Biochemist: The target is a bacterial Cys-tRNA(Pro)/Cys-tRNA(Cys) deacylase: MTPAINLLKKNKIKFELHKYKHDPACTDFGNEAVEKLGLDANQVFKTLLVELSPKELAVAVLPVSKMLSLKFIAEALGSKKAVMANKDEAQKVTGYLLGGISPLGQKKLLRTIIDESAKSFETIYISGGKRGLDIELNPNDLVKVLNSKYDKVTSK

The starting minibinder is: MESFPEFIERLMEEAGDSRRGRAFLRRAAVVLALHEGAPEYERWRLRAAVLARLEEILDEERAQ

Backbone model:
């Protein structure tokens, strides 16, 4: 039971849990989920933290198969510039470990953008809040519970 | 999985004829090579930063 799961249960959101045995030697966390669960890499989403100018942390949720555009997330949130947060800050602010960062149930409430490609799927996969645990849910439910929005945040 | 050399090659195509963009990418390639052994999260940070800087260079050129 993770903060992410607790949040979904509290809000009565439909979701499915997917577990796999995490290889401790693997540090390519997003691709591990794709391989071990046999999923479409475009349907599995990673959660990255950015620091916007002036100093504000925010969250981008985008396919593991794509690269974050710092320009696009900055524009989506009305900021001039964004950089990715360093790993220690990402873990401290969210309360999750790398490879298990969920957009759901983070210690701090941060503005969040879900990459617009999520709209083309009835369900997507995100981290369940620990390595080896994924949540499958409707992306519209994710956007609503996070009080977030869709926008393009991936580069080509 | 895209390697740092593959990433730079792709960005070189995006930079096109930009002398500043291509010069930056040549320097970025050296920096990225020094970080081939970095953890995945740091590798994502480096790629994102390189892309963002290239986009700034190209935008500046279009504004001139």
């Amino acid at each position: 039971m993770t903060p992410a799961i607790n949040l979904l249960k509290k809000n009565k959101i439909k979701f499915e849990l997917h577990k796999y045995k995490h290889d401790p030697a693997c540090t390519d966390f997003g691709n591990e989920a794709v391989e071990k669960l046999g999923l479409d890499a475009n349907q599995v989403f990673k959660t990255l933290l950015v620091e916007l100018s002036p100093k504000e942390l925010a969250v981008a949720v985008l396919p593991v198969s794509k690269m974050l555009s710092l320009k696009f997330i900055a524009e989506a949130l009305g900021s001039k510039k964004a950089v990715m947060a360093n790993k220690d800050e990402a873990q401290k602010v969210t309360g999750y470990l790398l490879g298990g960062i969920s957009p759901l149930g983070q210690k701090k409430l941060l503005r969040t953008i879900i990459d617009e490609s999520a709209k083309s799927f009835e369900t997507i996969y995100i981290s369940g809040g620990k390595r080896g645990l994924d949540i499958e849910l409707n992306p519209n439910d994710l956007v609503k519970v996070l009080n977030s929005k869709y926008d393009k945040v991936t580069s080509k | 999985m895209e390697s740092f050399p593959e990433f730079i090659e792709r960005l070189m195509e995006e930079a096109g004829d930009s002398r500043r963009g291509r010069a930056f990418l040549r320097r970025a390639a050296v920096v990225l090579a020094l970080h081939e052994g970095a953890p995945e999260y740091e590798r994502w940070r480096l790629r994102a930063a390189v892309l963002a800087r290239l986009e700034e260079i190209l935008d500046e050129e279009r504004a001139q």

Structural biologist: Every structure and binding effect we discuss is computed, not measured.

Biochemist: The first mutation puts lysine in place of the binder's Glu40, which lies against the target's like-charged Asp28 and hydrogen-bonds to its Phe29 backbone. Does that improve binding?

Structural biologist: No, a regression is predicted, so the start remains our baseline. The variant has no reliable placement on the target. Apparently an opposite charge near Asp28 is not enough.

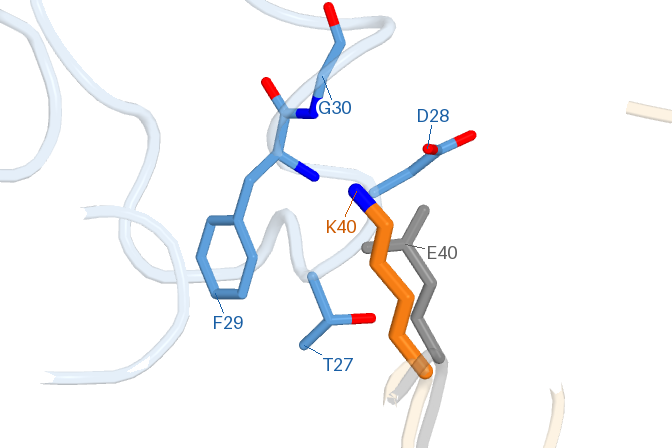
Lysine in place of Glu40, overlaid on the baseline pose, with the old side chain gray, the new one orange and target Thr27, Asp28 and Phe29 blue. Here and below, any dashes link polar atoms that lie close in one sampled model; the discussion ignores those that don't recur across predictions.

Biochemist: Binder Tyr41, in the third helix, nestles among target residues including Leu48, Met84, Ala90 and Leu98, and hydrogen-bonds to the Ala85 backbone. Does serine in its place disrupt association?

Structural biologist: Yes, predicted association suffers, and we keep tyrosine. No dependable complex emerges, probably because serine leaves that largely hydrophobic pocket empty.

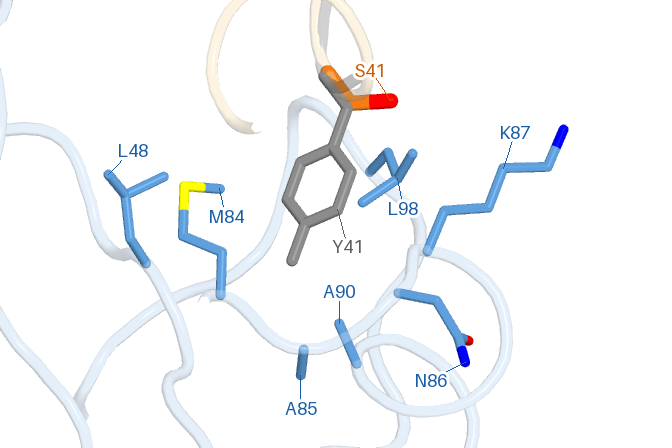
Serine in place of Tyr41, overlaid on the baseline pose among target Leu48, Met84 and Leu98.

Biochemist: Take methionine in place of Glu42 with aspartate in place of Glu55. Glu42 grazes target Lys87, and Glu55 grazes target Ser69 and Lys71. Would this variant be preferred?

Structural biologist: No, the baseline is expected to bind better. The variant's position is uncertain, and such faint contacts don't explain the loss or single out either mutation.

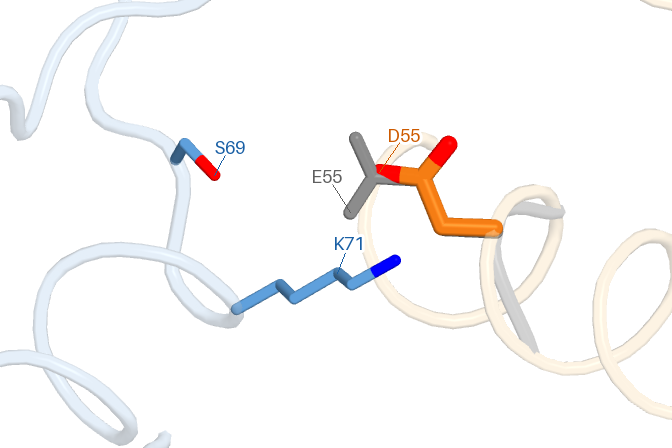
Aspartate in place of Glu55, overlaid on the baseline pose near target Ser69 and Lys71.

Biochemist: Is valine in place of Met1, which rests on target Asn31, an improvement?

Structural biologist: No, predicted binding is about the same, so methionine stays. Valine touches Asn31 too, and seems to serve equally well.

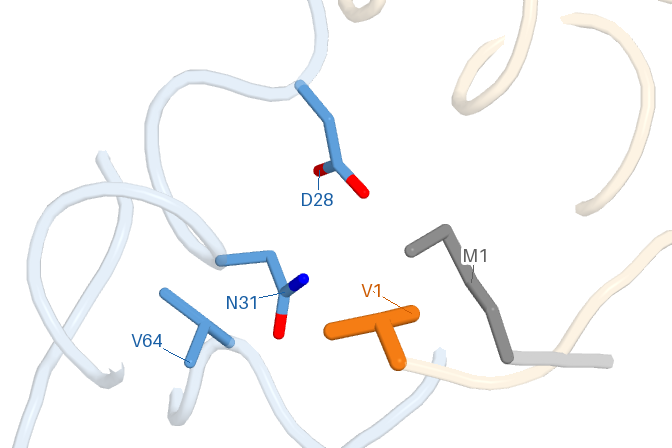
Valine in place of Met1, near target Asp28, Asn31 and Val64.

Biochemist: Back to the glutamate beside target Asp28 and Phe29. Does serine in place of Glu40 disrupt association?

Structural biologist: No, association is predicted to be far better, and this becomes the baseline. Ser40 hydrogen-bonds to the backbone of target Thr27 and Phe29, adds a backbone-to-backbone bond with Thr27, and still touches Asp28. A small hydroxyl side chain probably lets the helix approach this loop without charge repulsion.

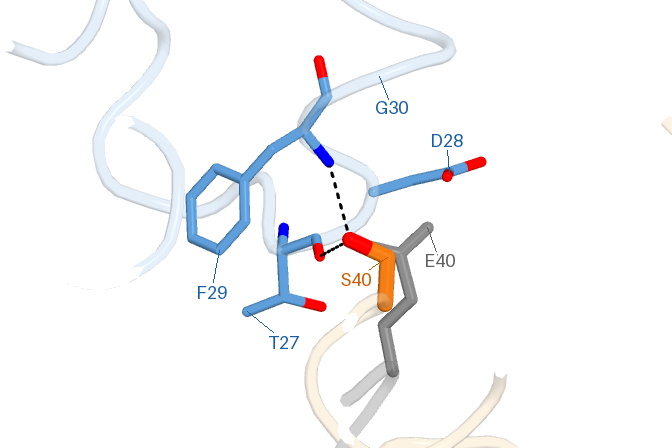
Serine in place of Glu40, beside target Thr27, Asp28 and Phe29.

Biochemist: Binder Tyr41 now fills its pocket while bonding to the backbone of target Leu49 and Ala85. Would tryptophan in its place be preferred?

Structural biologist: No, the baseline is computed to bind far better. The variant cannot be placed with confidence, so perhaps this particular binder cannot seat the larger ring.

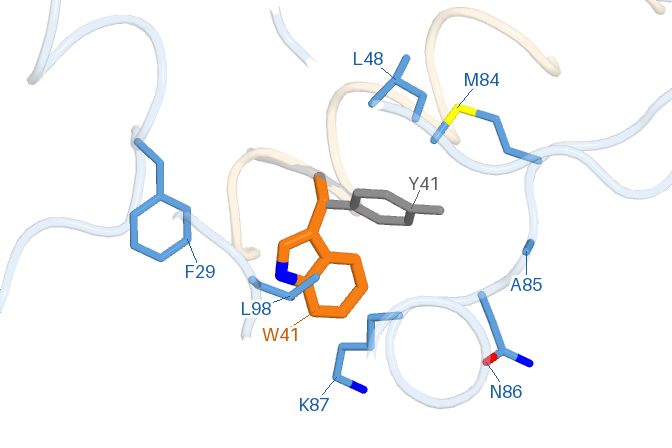
Tryptophan in place of Tyr41, overlaid on the baseline pose among target Leu48, Met84 and Leu98.

Biochemist: Binder Leu51 leans on target Met67. Does aspartate in its place improve binding?

Structural biologist: No, the prediction is a large regression, and leucine stays. There is no trustworthy structure to inspect, but on this baseline the charge may cost a hydrophobic contact and earn nothing back.

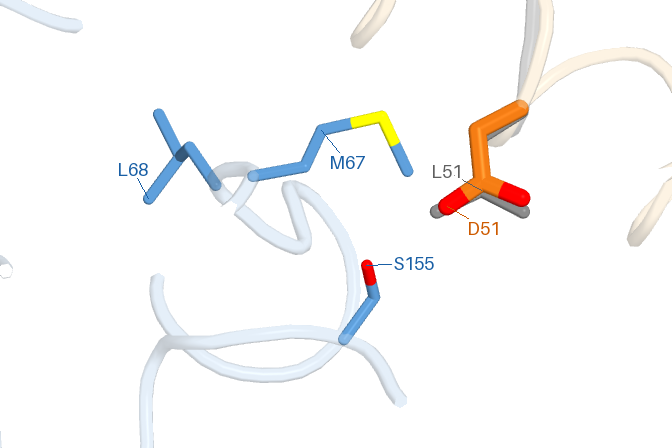
Aspartate in place of Leu51, overlaid on the baseline pose near target Met67, Leu68 and Ser155.

Biochemist: This step combines aspartate in place of Pro39, which touches target Leu98, with tryptophan in place of the pocket-filling Tyr41. Does the pair disrupt association?

Structural biologist: No, it promotes predicted association, and both are carried forward. Asp39 forms a salt bridge with target Lys87 and touches Thr27 and Phe29. Trp41 keeps the bond to target Ala85 and extends the packing to Leu49, Asn86 and Ile101. Since tryptophan alone fares badly, replacing the rigid proline may let the ring settle. We have no variant with Asp39 alone.

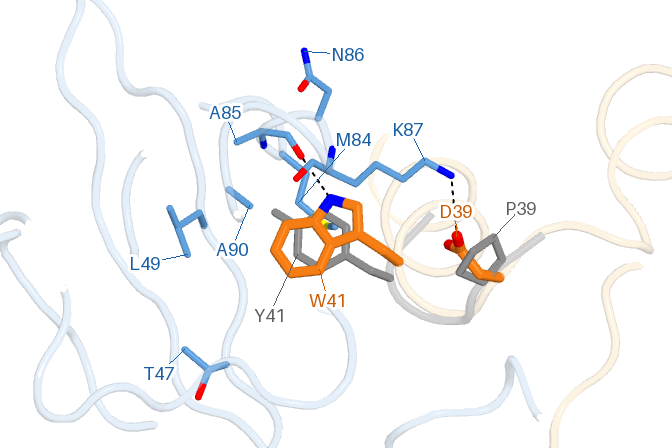
Tryptophan in place of Tyr41 and aspartate in place of Pro39, with target Leu49, Met84, Ala85 and Lys87.

Biochemist: Consider tyrosine in place of Ser40, which bonds to the target's Thr27 loop, and leucine in place of Trp41 in the pocket. Would that be preferred?

Structural biologist: No, predicted binding strongly favors the baseline, and the variant finds no convincing position. Tyrosine may crowd the loop and leucine underfill the pocket, but this step cannot separate them.

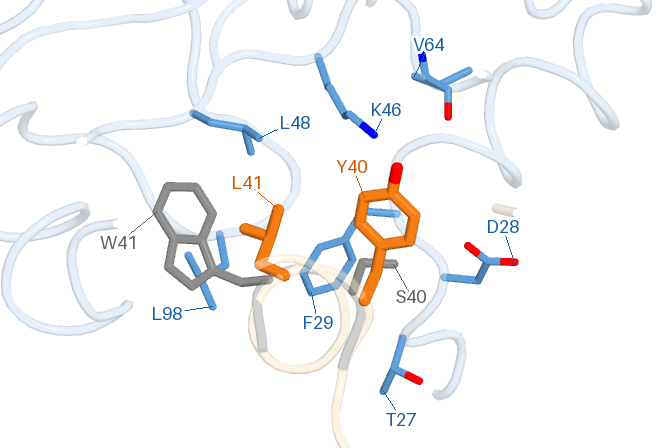
Tyrosine in place of Ser40 and leucine in place of Trp41, overlaid on the baseline pose by target Thr27, Phe29 and Leu48.

Biochemist: On the present baseline, is aspartate in place of Leu51, still against target Met67, an improvement?

Structural biologist: Yes, a predicted improvement, and we keep it. Asp51 retains the Met67 contact and hydrogen-bonds to target Ser155, while binder Glu55 gains a salt bridge with target Lys71. Only binder positions 39 and 41 differ from the earlier attempt, so they may set the helix where aspartate can find a partner.

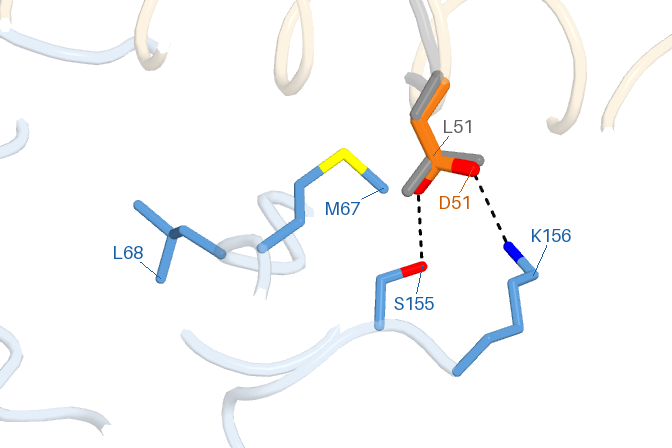
Aspartate in place of Leu51, near target Met67, Ser155 and Lys156.

Biochemist: Does glutamine in place of Met1, the neighbor of target Asn31, disrupt association?

Structural biologist: No, modelled association is essentially unaffected, and the baseline stands. Gln1 only brushes target Asn31 and Ser65. Binder Arg43 gains a salt bridge with target Asp28, while binder Arg47 leaves target Met67, perhaps an even trade.

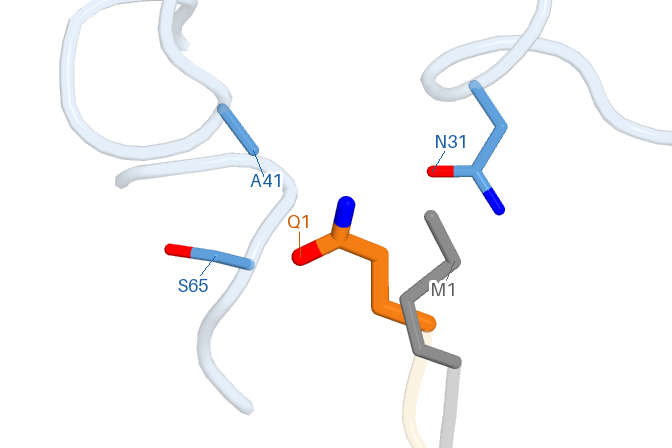
Glutamine in place of Met1, near target Asn31 and Ser65.

Biochemist: Now pair glutamine in place of Met1, by target Asn31, with leucine in place of Trp41, which reaches target Leu48, Met84 and Ile101. Would that be preferred?

Structural biologist: No, the baseline is expected to bind far better, and the variant's placement is unreliable. Glutamine alone is neutral, which points to leucine. It is hydrophobic, but lacks tryptophan's broad surface and hydrogen-bonding ring nitrogen.

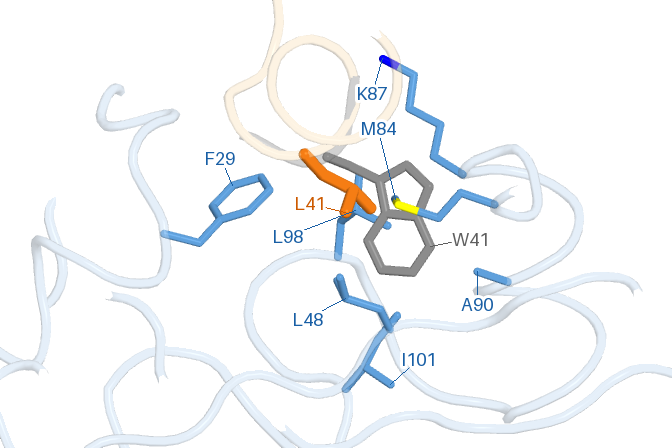
Leucine in place of Trp41, overlaid on the baseline pose among target Leu48, Met84 and Ile101.

Biochemist: Binder Asp51 contacts target Met67 and Ser155, while binder Asp59 just reaches target Lys71. Does asparagine in place of Asp51, with serine in place of Asp59, improve binding?

Structural biologist: No, computed binding falls sharply, and neither is kept. Neither new residue holds a consistent target contact, and binder Glu55 loses its bridge to Lys71. Removing negative charge near the target's lysines may be responsible, though the mutations share the suspicion.

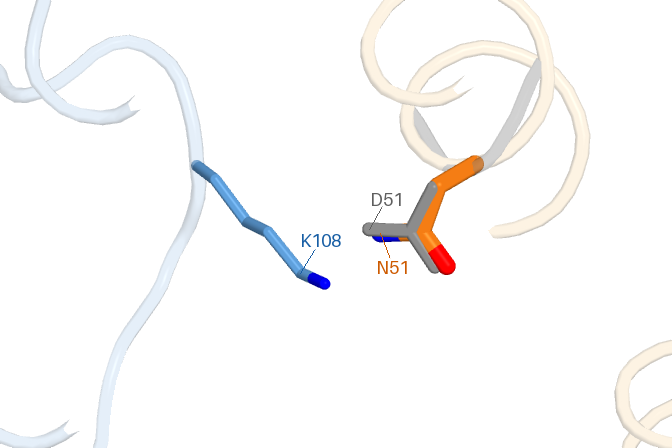
Asparagine in place of Asp51, with the old binder overlaid on the new pose and target Lys108 drawn.

Biochemist: Next is glutamine in place of Phe7, which touches target Met67, and aspartate in place of Trp44, which covers target Lys46, Leu48 and Met84. Is association disrupted?

Structural biologist: No, it is predicted to strengthen, and both join the baseline. Asp44 forms a salt bridge with Lys46 and still touches Met84, while Gln7 hardly reaches Met67. Binder Met1 now meets target Ser65 and Lys66, and binder Arg10 meets target Lys156. Pairing with Lys46 plausibly suits it better than covering it with a ring, but neither mutation is isolated.

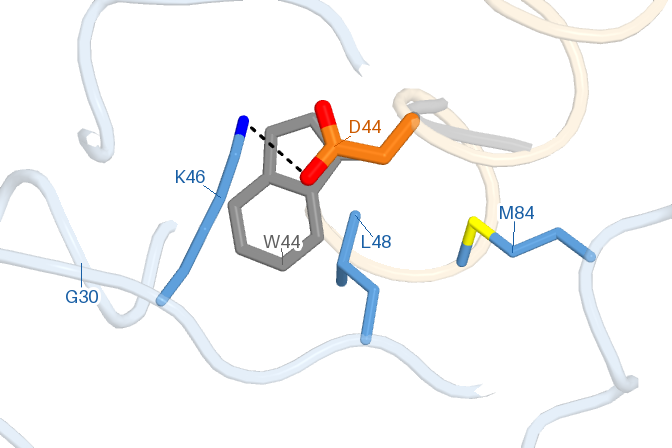
Aspartate in place of Trp44, beside target Lys46, Leu48 and Met84.

Biochemist: What about tryptophan in place of Ser40, bonded to target Thr27 and Phe29, with glutamate in place of Asp44, paired with target Lys46? Would that be preferred?

Structural biologist: No, the baseline binds better in the predictions. Glu44 keeps the salt bridge, while Trp40 lies against target Phe29, Lys46 and Leu48 without serine's hydrogen bonds. Losing those is a likely cost, although the longer acid could contribute.

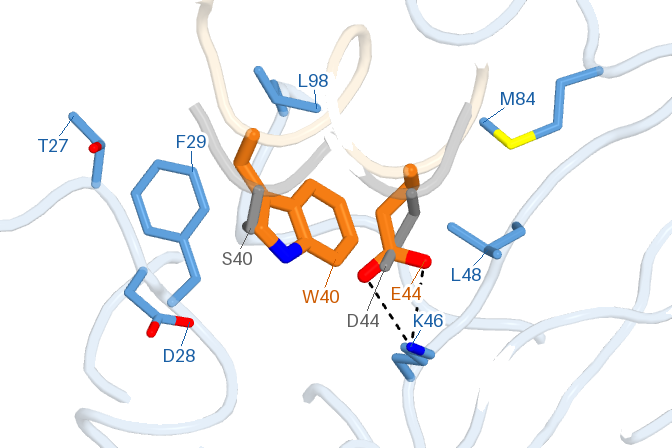
Tryptophan in place of Ser40 and glutamate in place of Asp44, with target Phe29, Lys46, Leu48 and Met84.

Biochemist: Binder Ala48 sits against target Leu70. Is leucine in its place an improvement?

Structural biologist: No, a large regression is predicted, so alanine stays. Leucine reaches target Met67, Leu68 and Met84 as well as Leu70, but binder Met1 and Arg10 lose their contacts. The bulk probably wedges the surfaces apart.

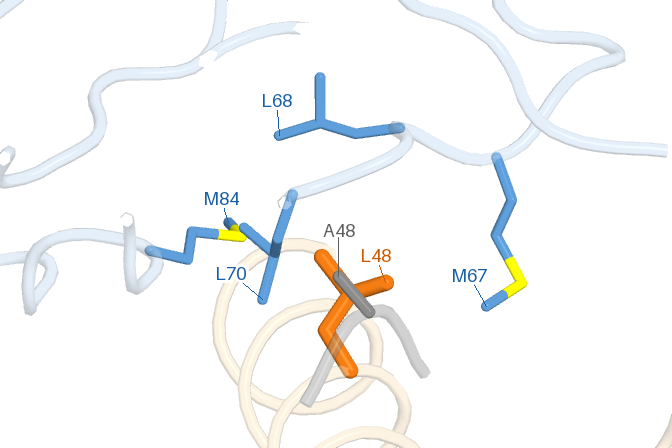
Leucine in place of Ala48, among target Met67, Leu68, Leu70 and Met84.

Biochemist: Binder Leu11, in the first helix, makes no lasting target contact. Does methionine in its place disrupt association?

Structural biologist: No, computed association is about the same, and we keep leucine. Methionine also stays clear of the target, which probably explains it, although binder Met1 slips off target Lys66.

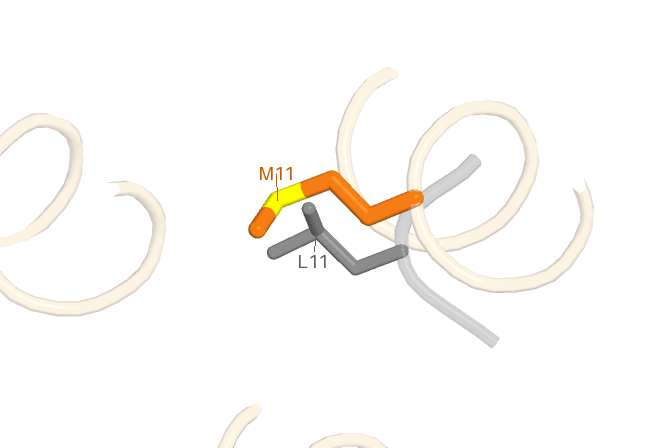
Methionine in place of Leu11, with no target residue close enough to draw.

Biochemist: In this baseline, binder Asp51 simply rests on target Met67. Would glutamate in its place be preferred?

Structural biologist: No, the baseline is predicted to bind far better. Glu51 touches target Met67 and Ser155, but binder Met1 and Arg10 lose their hold on target Ser65, Lys66 and Lys156. With the charge unchanged, the extra length is the likely problem.

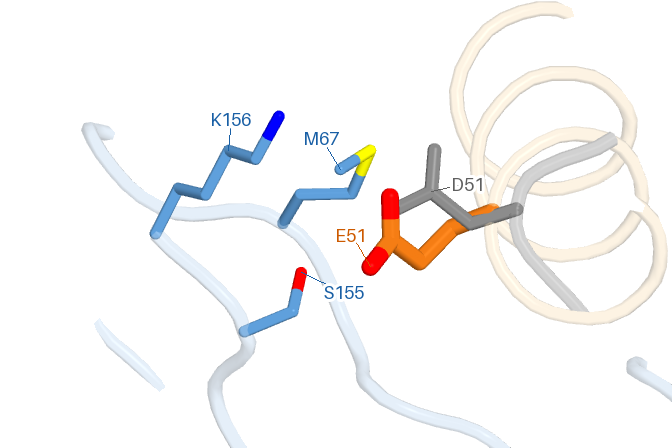
Glutamate in place of Asp51, near target Met67, Ser155 and Lys156.

Biochemist: Binder Arg45 lies along target Met84 and Asn86 and hydrogen-bonds to the Met84 backbone. Does lysine in its place improve binding?

Structural biologist: No, modelled binding is neither better nor worse, so arginine stays. Lysine keeps only the packing against Met84, suggesting that the hydrogen bond is dispensable.

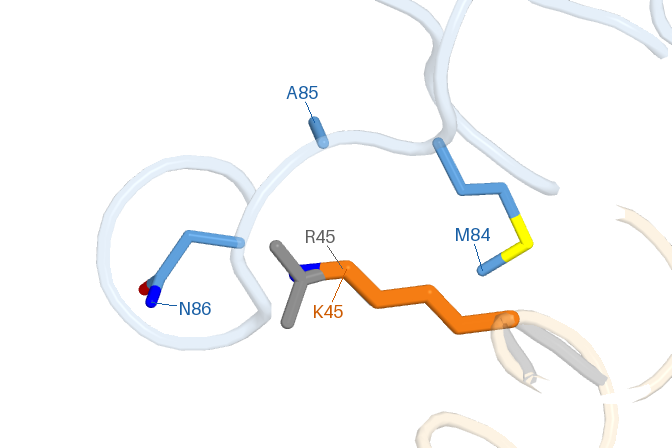
Lysine in place of Arg45, beside target Met84, Ala85 and Asn86.

Biochemist: Which design comes out best overall?

Structural biologist: The one carrying Gln7, Asp39, Ser40, Trp41, Asp44 and Asp51. It is predicted to bind far better than the start, with a confidently modelled interface. Its sequence is: MESFPEQIERLMEEAGDSRRGRAFLRRAAVVLALHEGADSWERDRLRAAVDARLEEILDEERAQ

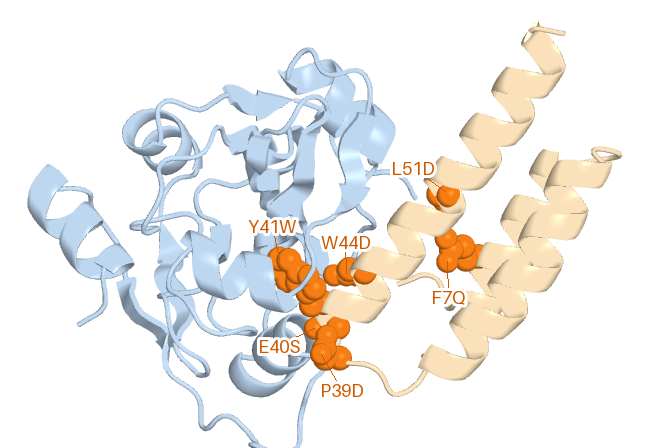
The whole final complex, with the target pale blue, the binder pale orange and side chains that differ from the start as orange spheres.

Biochemist: So what does this target want from a binder?

Structural biologist: The predictions favor an interface carried by the binder's third helix and the loop residue just before it. Position 41 needs a large aromatic that can fill the pocket around target Leu48, Met84 and Leu98 and hydrogen-bond to the Ala85 backbone. Tyrosine serves, and tryptophan does better only alongside binder Asp39, which pairs with target Lys87. At position 40 they favor a small, polar serine against the backbone of target Thr27 and Phe29.

Further along, they favor short side chains: aspartate at 44 facing target Lys46, seen only together with binder Gln7; alanine at 48 against target Leu70; and aspartate at 51 against target Met67, once Asp39 and Trp41 are present. In the final model, binder Arg43, Glu55 and Glu56 add salt bridges to target Asp28, Lys71 and Lys81 respectively, though no mutation tests these singly. Binder positions 1, 11 and 45 tolerate the mutations tried.

The predictions argue against long or bulky residues at 40, serine or leucine at 41, leucine at 48 and glutamate at 51, even where the new side chain touches more of the target. They also favor judging each mutation in context, since tryptophan at 41 and aspartate at 51 each fare far worse on one baseline and yet belong to the best design.